The target is a predicted nuclease of the RNase H fold, HicB family, from Actinomycetes.

Target sequence: MKPVADPEVTHYTYRITWSAQDNEFVATCAEFASLSWLASSQVEALKGLQDLLREVIADMEQQGEDVPQPFADRSYSGKFNVRVGESLHRELATHAAEDGLSLNQYVVRKLTAA

Starting binder sequence: NPNMRLKTLFVNGREVAAIKSLRIIEKHVRAYISRGKPLIEAFEAETDELVIRFDGKKLRFFQ

The two are predicted to dock like this:
Amino acid sequence: MKPVADPEVTHYTYRITWSAQDNEFVATCAEFASLSWLASSQVEALKGLQDLLREVIADMEQQGEDVPQPFADRSYSGKFNVRVGESLHRELATHAAEDGLSLNQYVVRKLTAA
Amino acid sequence: NPNMRLKTLFVNGREVAAIKSLRIIEKHVRAYISRGKPLIEAFEAETDELVIRFDGKKLRFFQ
């Protein structure tokens, strides 16, 4: 049986921003919120962070820790549960009824905000 | 295991990473040194005890 391959680090969600405080670019990764890398160019910041991620992932696997799957590689059904509390639930249900919509239709409309 | 406690890495006062492995922390400290960063520090996250300090000239390790 073949071992499970490491996630492709190029599939993770990156952001590169300029930091005036550091006078450098900062690369961050959404799936690894505690990691960043500073460099003088956008490309070097990204590459440095990806190299760091490869090492951290290898260490996590050695320690038996679960490695985050890239968001881009995950499946999303479009269905999830949210606990909104009694007050907001009542408000949403009331507004939906006033607009002639199901609760689901009303919530979807609000989330997409046209 | 004390070696698996989280360490925070700072480059010129900015927190750049929190990593458990001291080996990985040290490797990236040395990478930042080679790029001429003047102040690099690593701390035990829970105790704030200094683990590594580079002051621009000398790299020191603490228990």

All structures described here were modeled, and the binding outcomes drawn from them are predictions, not measurements.

## Variant 1: His28Trp

His28Trp was predicted to impair binding severely. In the starting design, which served as the first parent sequence, His28 sat on the binder's helix and rested against target Trp37 and Leu52. With tryptophan there, the binder could not be placed reliably on the target. Although these neighbors are hydrophobic, the space beside them was probably too small for an indole ring.

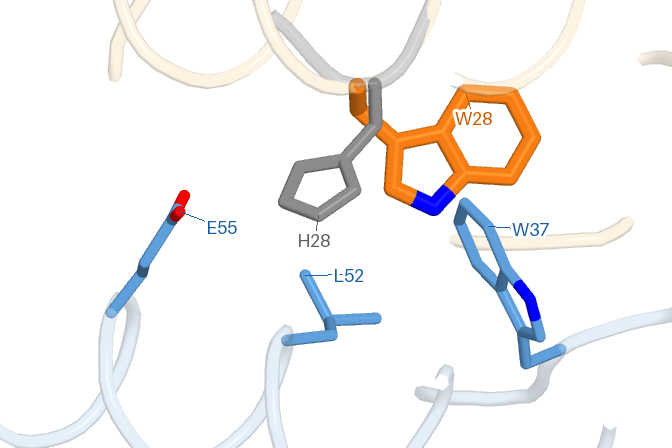
His28Trp overlaid on the parent's pose, with the old side chain gray, the new one orange, and target Trp37, Leu52 and Glu55 blue. These views use one predicted model apiece and draw its polar contacts as dashes; the text counts only contacts that most of the models share.

## Variant 2: Ala18Tyr

Predicted affinity was lower with Ala18Tyr. Ala18, on the binder's second strand, had paired backbone to backbone with target Ser34. Tyrosine can make the same main-chain hydrogen bonds, so the difficulty may have been fitting a large, rigid ring beside the paired chains. The modeled complex was too uncertain to confirm this.

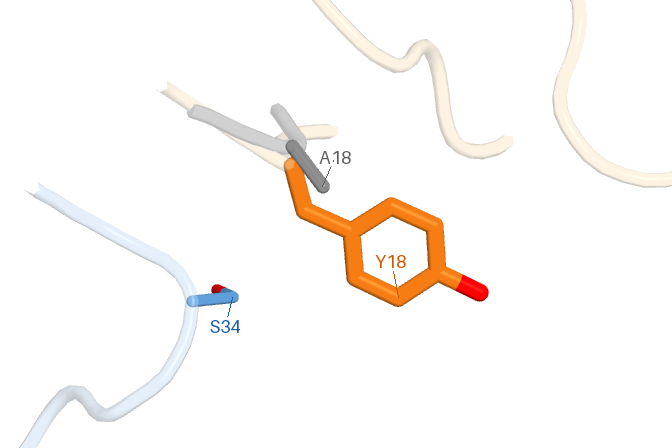
Ala18Tyr beside target Ser34.

## Variant 3: Val16Ser

Val16Ser scored below the parent sequence. On the same strand, Val16 had hydrogen-bonded through its backbone to target Ser36 while its side chain lay against target Leu38. The variant had no well-defined binding mode. Serine is polar and favors strands less than valine does, so it probably weakened both the hydrophobic contact and the geometry needed for pairing.

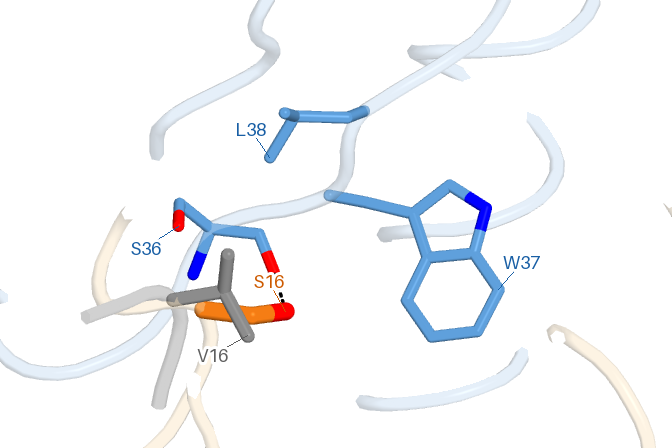
Val16Ser with target Ser36, Trp37 and Leu38.

## Variant 4: Tyr32Val

Tyr32Val brought a large drop in predicted affinity. From the binder's helix, Tyr32 had leaned on target Trp37 and hydrogen-bonded to the backbone of target Leu38. No dependable arrangement emerged for the variant. Valine has no hydroxyl, reaches less far and is a modest helix former, any of which could have contributed.

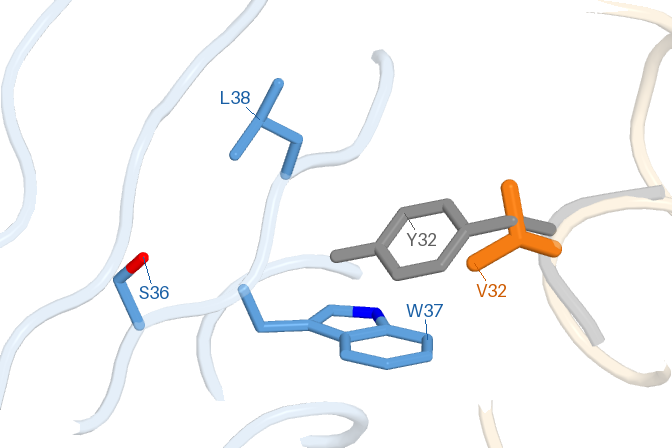
Tyr32Val superimposed on the parent's pose, near target Ser36, Trp37 and Leu38.

## Variant 5: Tyr32Arg

Tyr32Arg scored far below the parent sequence. Arginine is long and can donate hydrogen bonds, but the model gave no credible sign that it took over tyrosine's contacts with target Trp37 and Leu38. A flexible, charged group is costly to strip of water, which may have made it a poor substitute for the phenol ring.

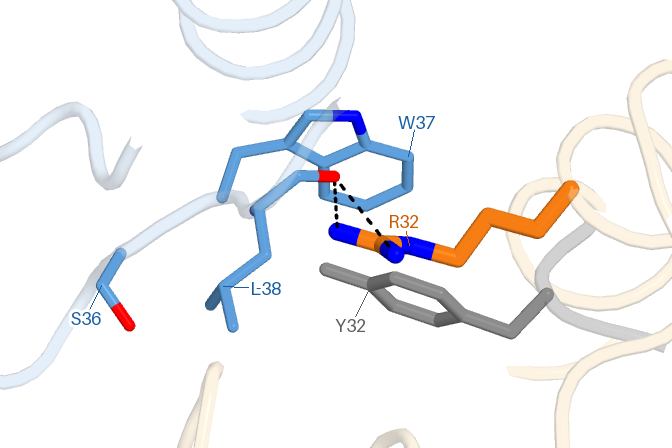
Tyr32Arg with target Ser36, Trp37 and Leu38.

## Variant 6: Tyr32Leu

Tyr32Leu was predicted to impair binding, though less than valine or arginine had. Leucine suits a helix and might have preserved some hydrophobic contact with target Trp37, but its side chain cannot hydrogen-bond to the backbone of target Leu38. That reading was tentative, because the binder's position was unresolved.

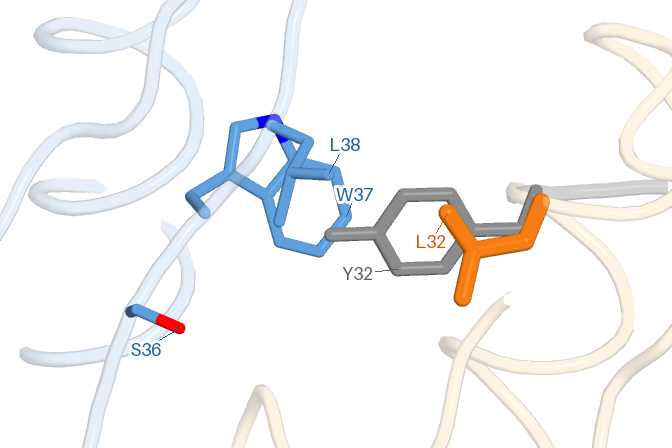
Tyr32Leu beside target Ser36, Trp37 and Leu38.

## Variant 7: Ile24Tyr

With Ile24Tyr, predicted affinity was much lower. Ile24 of the binder's helix had nestled against Glu55, Val56 and Asp59 on a target helix, and the variant did not dock convincingly. A compact aliphatic side chain seemed to suit this junction, whereas a long aromatic one may have held the helices apart.

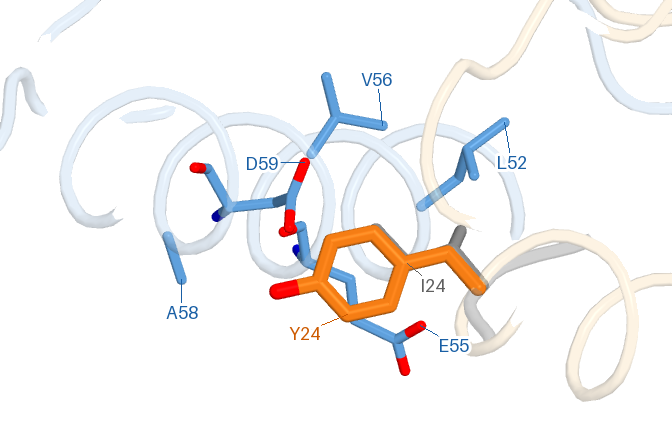
Ile24Tyr overlaid on the parent's pose, with target Leu52, Glu55, Val56, Ala58 and Asp59.

## Variant 8: Arg14Lys

Arg14Lys lowered predicted affinity. Arg14, on the binder's second strand, had formed a salt bridge with target Asp22 and lain against target Leu38. Lysine kept the positive charge, yet its contacts could not be established. Charge alone was apparently insufficient, perhaps because arginine's flat guanidinium group offers more reach, packing surface and hydrogen bonding.

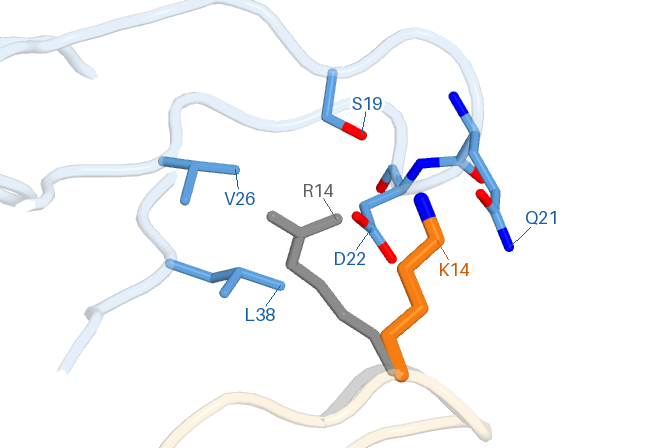
Arg14Lys superimposed on the parent's pose, near target Asp22, Val26 and Leu38.

## Variant 9: Tyr32Lys

Tyr32Lys was predicted to impair binding greatly. The ring that had met target Trp37 and the hydroxyl that had reached the target's Leu38 backbone were both gone, and no trustworthy complex was obtained. As with arginine, a charged, flexible chain appeared ill suited to this aromatic surface.

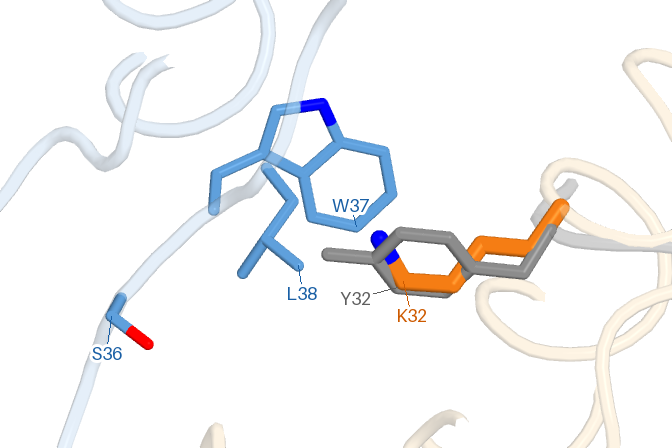
Tyr32Lys laid over the parent's pose, with target Ser36, Trp37 and Leu38.

## Variant 10: Arg14Trp

Arg14Trp scored below the parent sequence, which was still the starting design. Tryptophan could in principle cover target Leu38, but it cannot replace arginine's salt bridge to target Asp22. The binder's placement was uncertain, so the lost charge pair was a plausible explanation and no more.

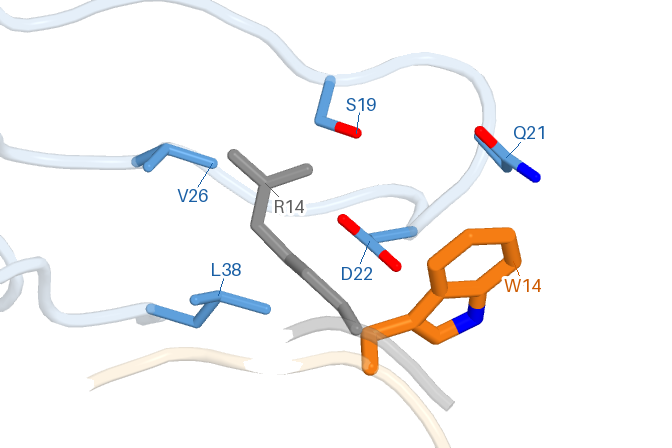
Arg14Trp near target Asp22, Val26 and Leu38.

## Variant 11: Arg35Gln

Arg35Gln was predicted to improve binding greatly, and this variant became the parent sequence. Near the end of the binder's helix, Arg35 had made a salt bridge with target Glu24 and a hydrogen bond to the backbone of target Leu38. Glutamine gave up the salt bridge and kept the hydrogen bond. Elsewhere, binder Arg23 gained a salt bridge to target Glu55, binder His28 came against that same glutamate, and binder Tyr32 added packing with target Leu38.

The shorter, neutral side chain may have let the whole helix settle more snugly. The lost salt bridge may also have been dispensable, since binder Lys37 already paired with target Glu24.

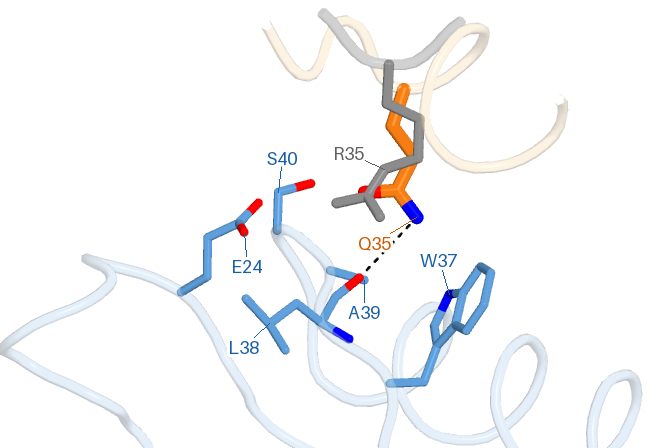
Arg35Gln with target Glu24, Trp37, Leu38 and Ala39.

## Variant 12: Arg14Trp with Gln35 in place

Made in the new parent sequence, Arg14Trp gave a much lower predicted affinity. Here Arg14 had touched target Val26 as well as Leu38, while keeping its salt bridge to target Asp22. Tryptophan again left the complex poorly defined. The gains along the binder's helix evidently did not make this strand contact expendable.

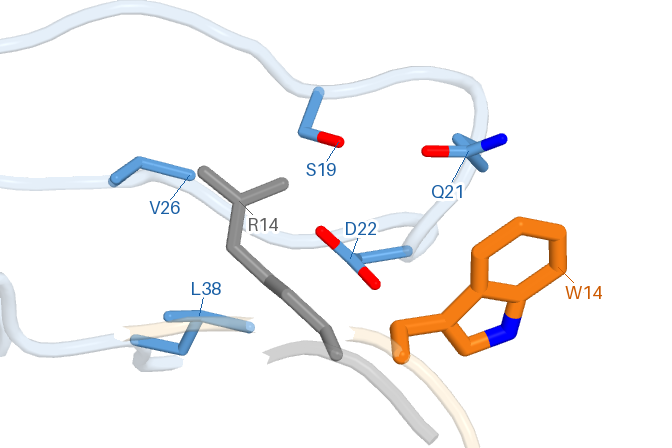
Arg14Trp with target Ser19, Gln21, Asp22, Val26 and Leu38.

## Variant 13: Arg14Pro

Arg14Pro scored far below the parent sequence. Proline has neither the charge to pair with target Asp22 nor arginine's reach across target Val26 and Leu38. It also lacks a backbone NH and may have distorted the binder's strand, although the model was not reliable enough to show that.

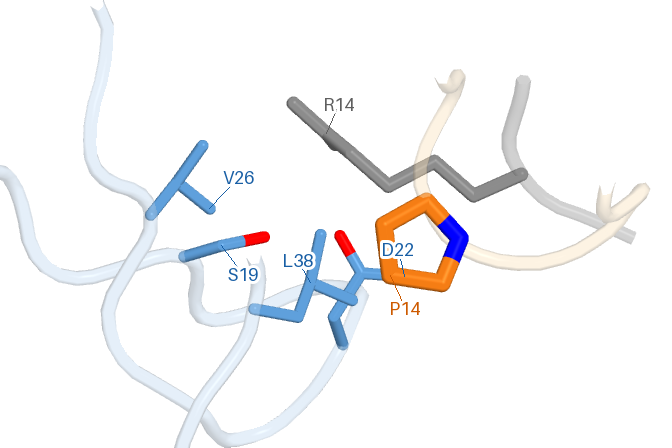
Arg14Pro overlaid on the parent's pose, with target Ser19, Asp22, Val26 and Leu38.

## Variant 14: His28Thr

Predicted affinity was higher with His28Thr, which was carried forward alongside Arg35Gln in the parent sequence. Histidine had contacted target Trp37, Leu52 and Glu55, whereas threonine kept only Trp37. Meanwhile Val11, on the binder's first strand, gained a contact with target Leu38.

Taken with the tryptophan result, this suggested that position 28 was crowded. A smaller side chain can touch less of the target itself and still allow the rest of the binder a better fit.

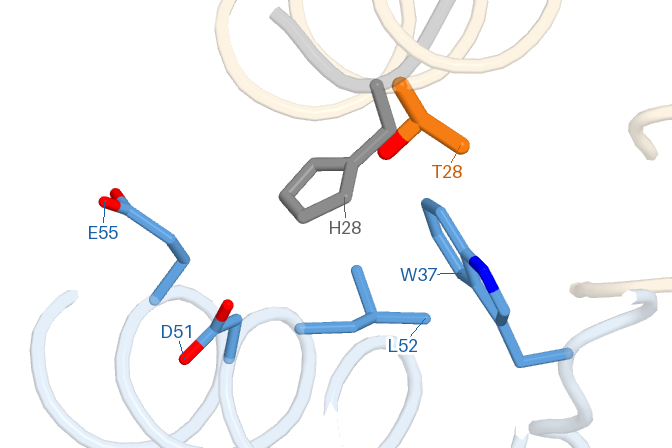
His28Thr beside target Trp37, Asp51, Leu52 and Glu55.

## Variant 15: Ile24Lys

Ile24Lys sharply reduced predicted affinity. Lysine might seem a natural partner for target Glu55 and Asp59, but isoleucine had been packed closely against them and against the nonpolar target Val56. The variant found no clear seat on the target. As with tyrosine, the likely loss was a compact hydrophobic fit, which nearby opposite charges did not make up for.

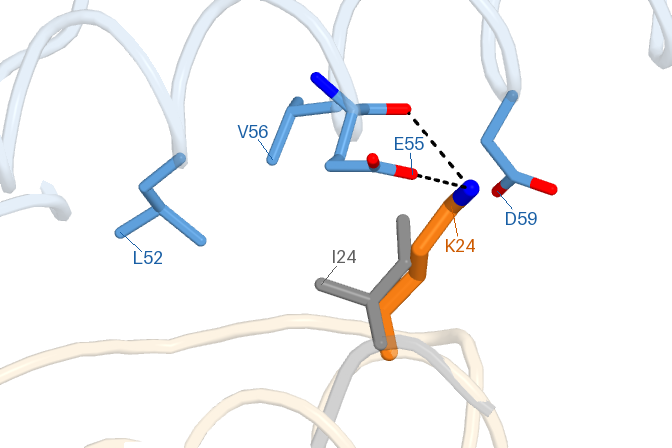
Ile24Lys with target Leu52, Glu55, Val56 and Asp59.

## Variant 16: Ala18Leu

Ala18Leu left predicted affinity essentially unchanged and was not retained. The main-chain pairing with target Ser34 survived, and leucine added packing against that serine, while a further hydrogen bond from the binder's backbone to it disappeared. These changes may have offset each other. The position thus had room for more than alanine, even though tyrosine had fared poorly.

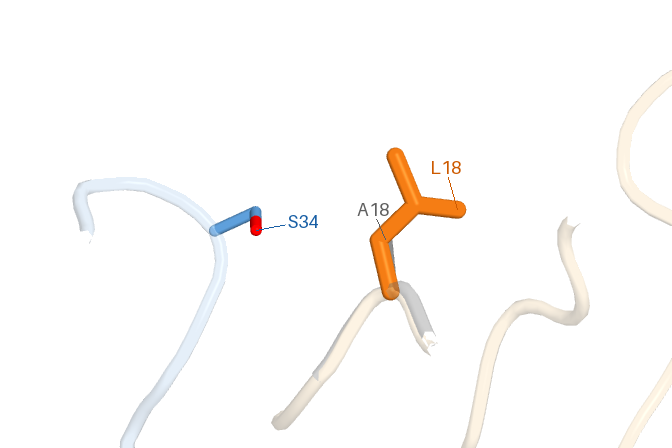
Ala18Leu next to target Ser34.

## Variant 17: Ile19Val

Ile19Val scored about level with the parent sequence, which kept its isoleucine. On the binder's second strand, Ile19 had rested against target Leu35 and Leu52. Valine, a carbon shorter, only grazed target Leu35 and Val56. The contacts did not explain why this looser packing carried no apparent cost.

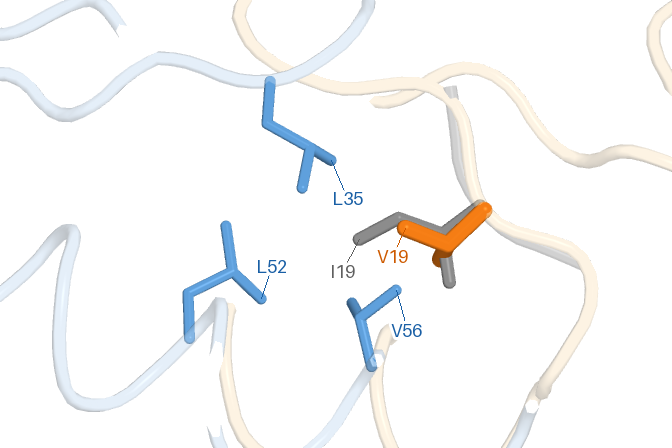
Ile19Val with target Leu35, Leu52 and Val56.

## Variant 18: Ala17His

Ala17His was predicted to impair binding severely. Ala17, also on the second strand, had made only glancing contact with target Ser34 and Leu35. Histidine pressed against target Leu35 and Leu52 and hydrogen-bonded to the backbone of target Ser36, but binder Ile19 lost its contacts with both leucines.

Since trimming Ile19 to valine had been tolerated, that loss was probably not the whole cause. Wedging a larger, polar ring into a hydrophobic patch may have cost more than the new contacts returned.

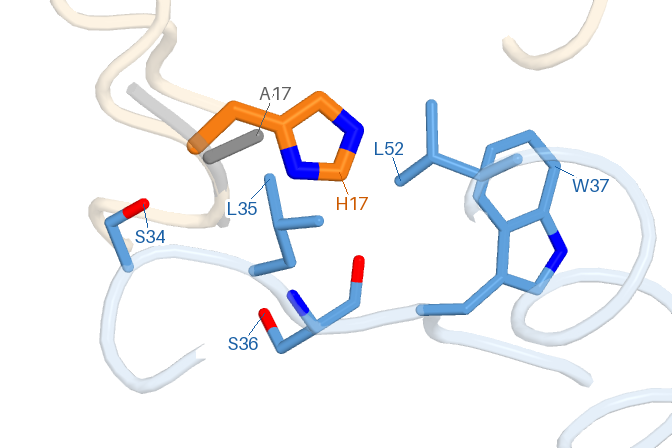
Ala17His among target Ser34, Leu35, Ser36, Trp37 and Leu52.

## The final design

The best design in the series carried Arg35Gln/His28Thr. Its predicted affinity was far higher than that of the starting design, and its interface was modeled with confidence.

Final binder sequence: NPNMRLKTLFVNGREVAAIKSLRIIEKTVRAYISQGKPLIEAFEAETDELVIRFDGKKLRFFQ

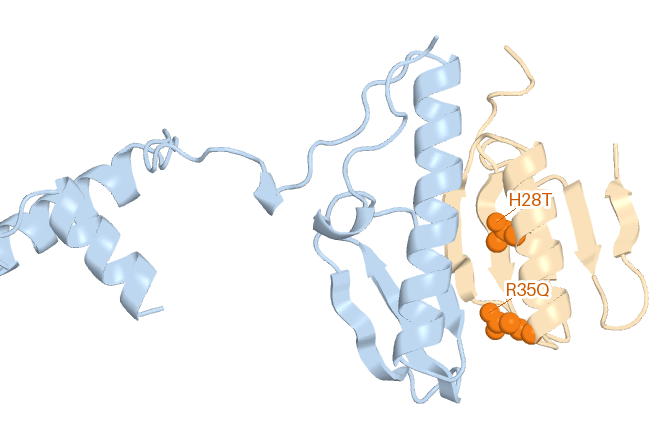
The whole final complex, with the target pale blue, the binder pale orange, and the changed side chains, Thr28 and Gln35, as orange spheres.

## What this target wants from a binder

The predictions favored a binder that laid a strand along target Ser34 to Ser36 and a helix across target Trp37. On the strand, Val16 and Ala18 supplied the backbone pairing, with valine also covering target Leu38. Position 14 did best as arginine, which combined a salt bridge to target Asp22 with packing on target Val26 and Leu38. Small alanine was preferred at 17, whereas 18 accepted alanine or leucine and 19 accepted isoleucine or valine.

On the binder's helix, the models favored compact, hydrophobic isoleucine at 24 against target Val56, small threonine at 28 beside target Trp37, and tyrosine at 32 for both aromatic packing and a hydrogen bond to the target's Leu38 backbone. Neutral glutamine at 35 reached the same backbone and was much preferred to arginine. Around this core, binder Lys20 paired with target Glu65, binder Arg23 and Lys27 with target Glu55, and binder Lys37 with target Glu24, although none of these was tested by mutation.

The predictions argued against large rings at binder positions 17, 18, 24 and 28, positive charge at 24 or 32, serine at 16, and every replacement tried for Arg14 or Tyr32. Both predicted gains came from shorter side chains that gave up some contacts of their own while new ones formed elsewhere in the interface.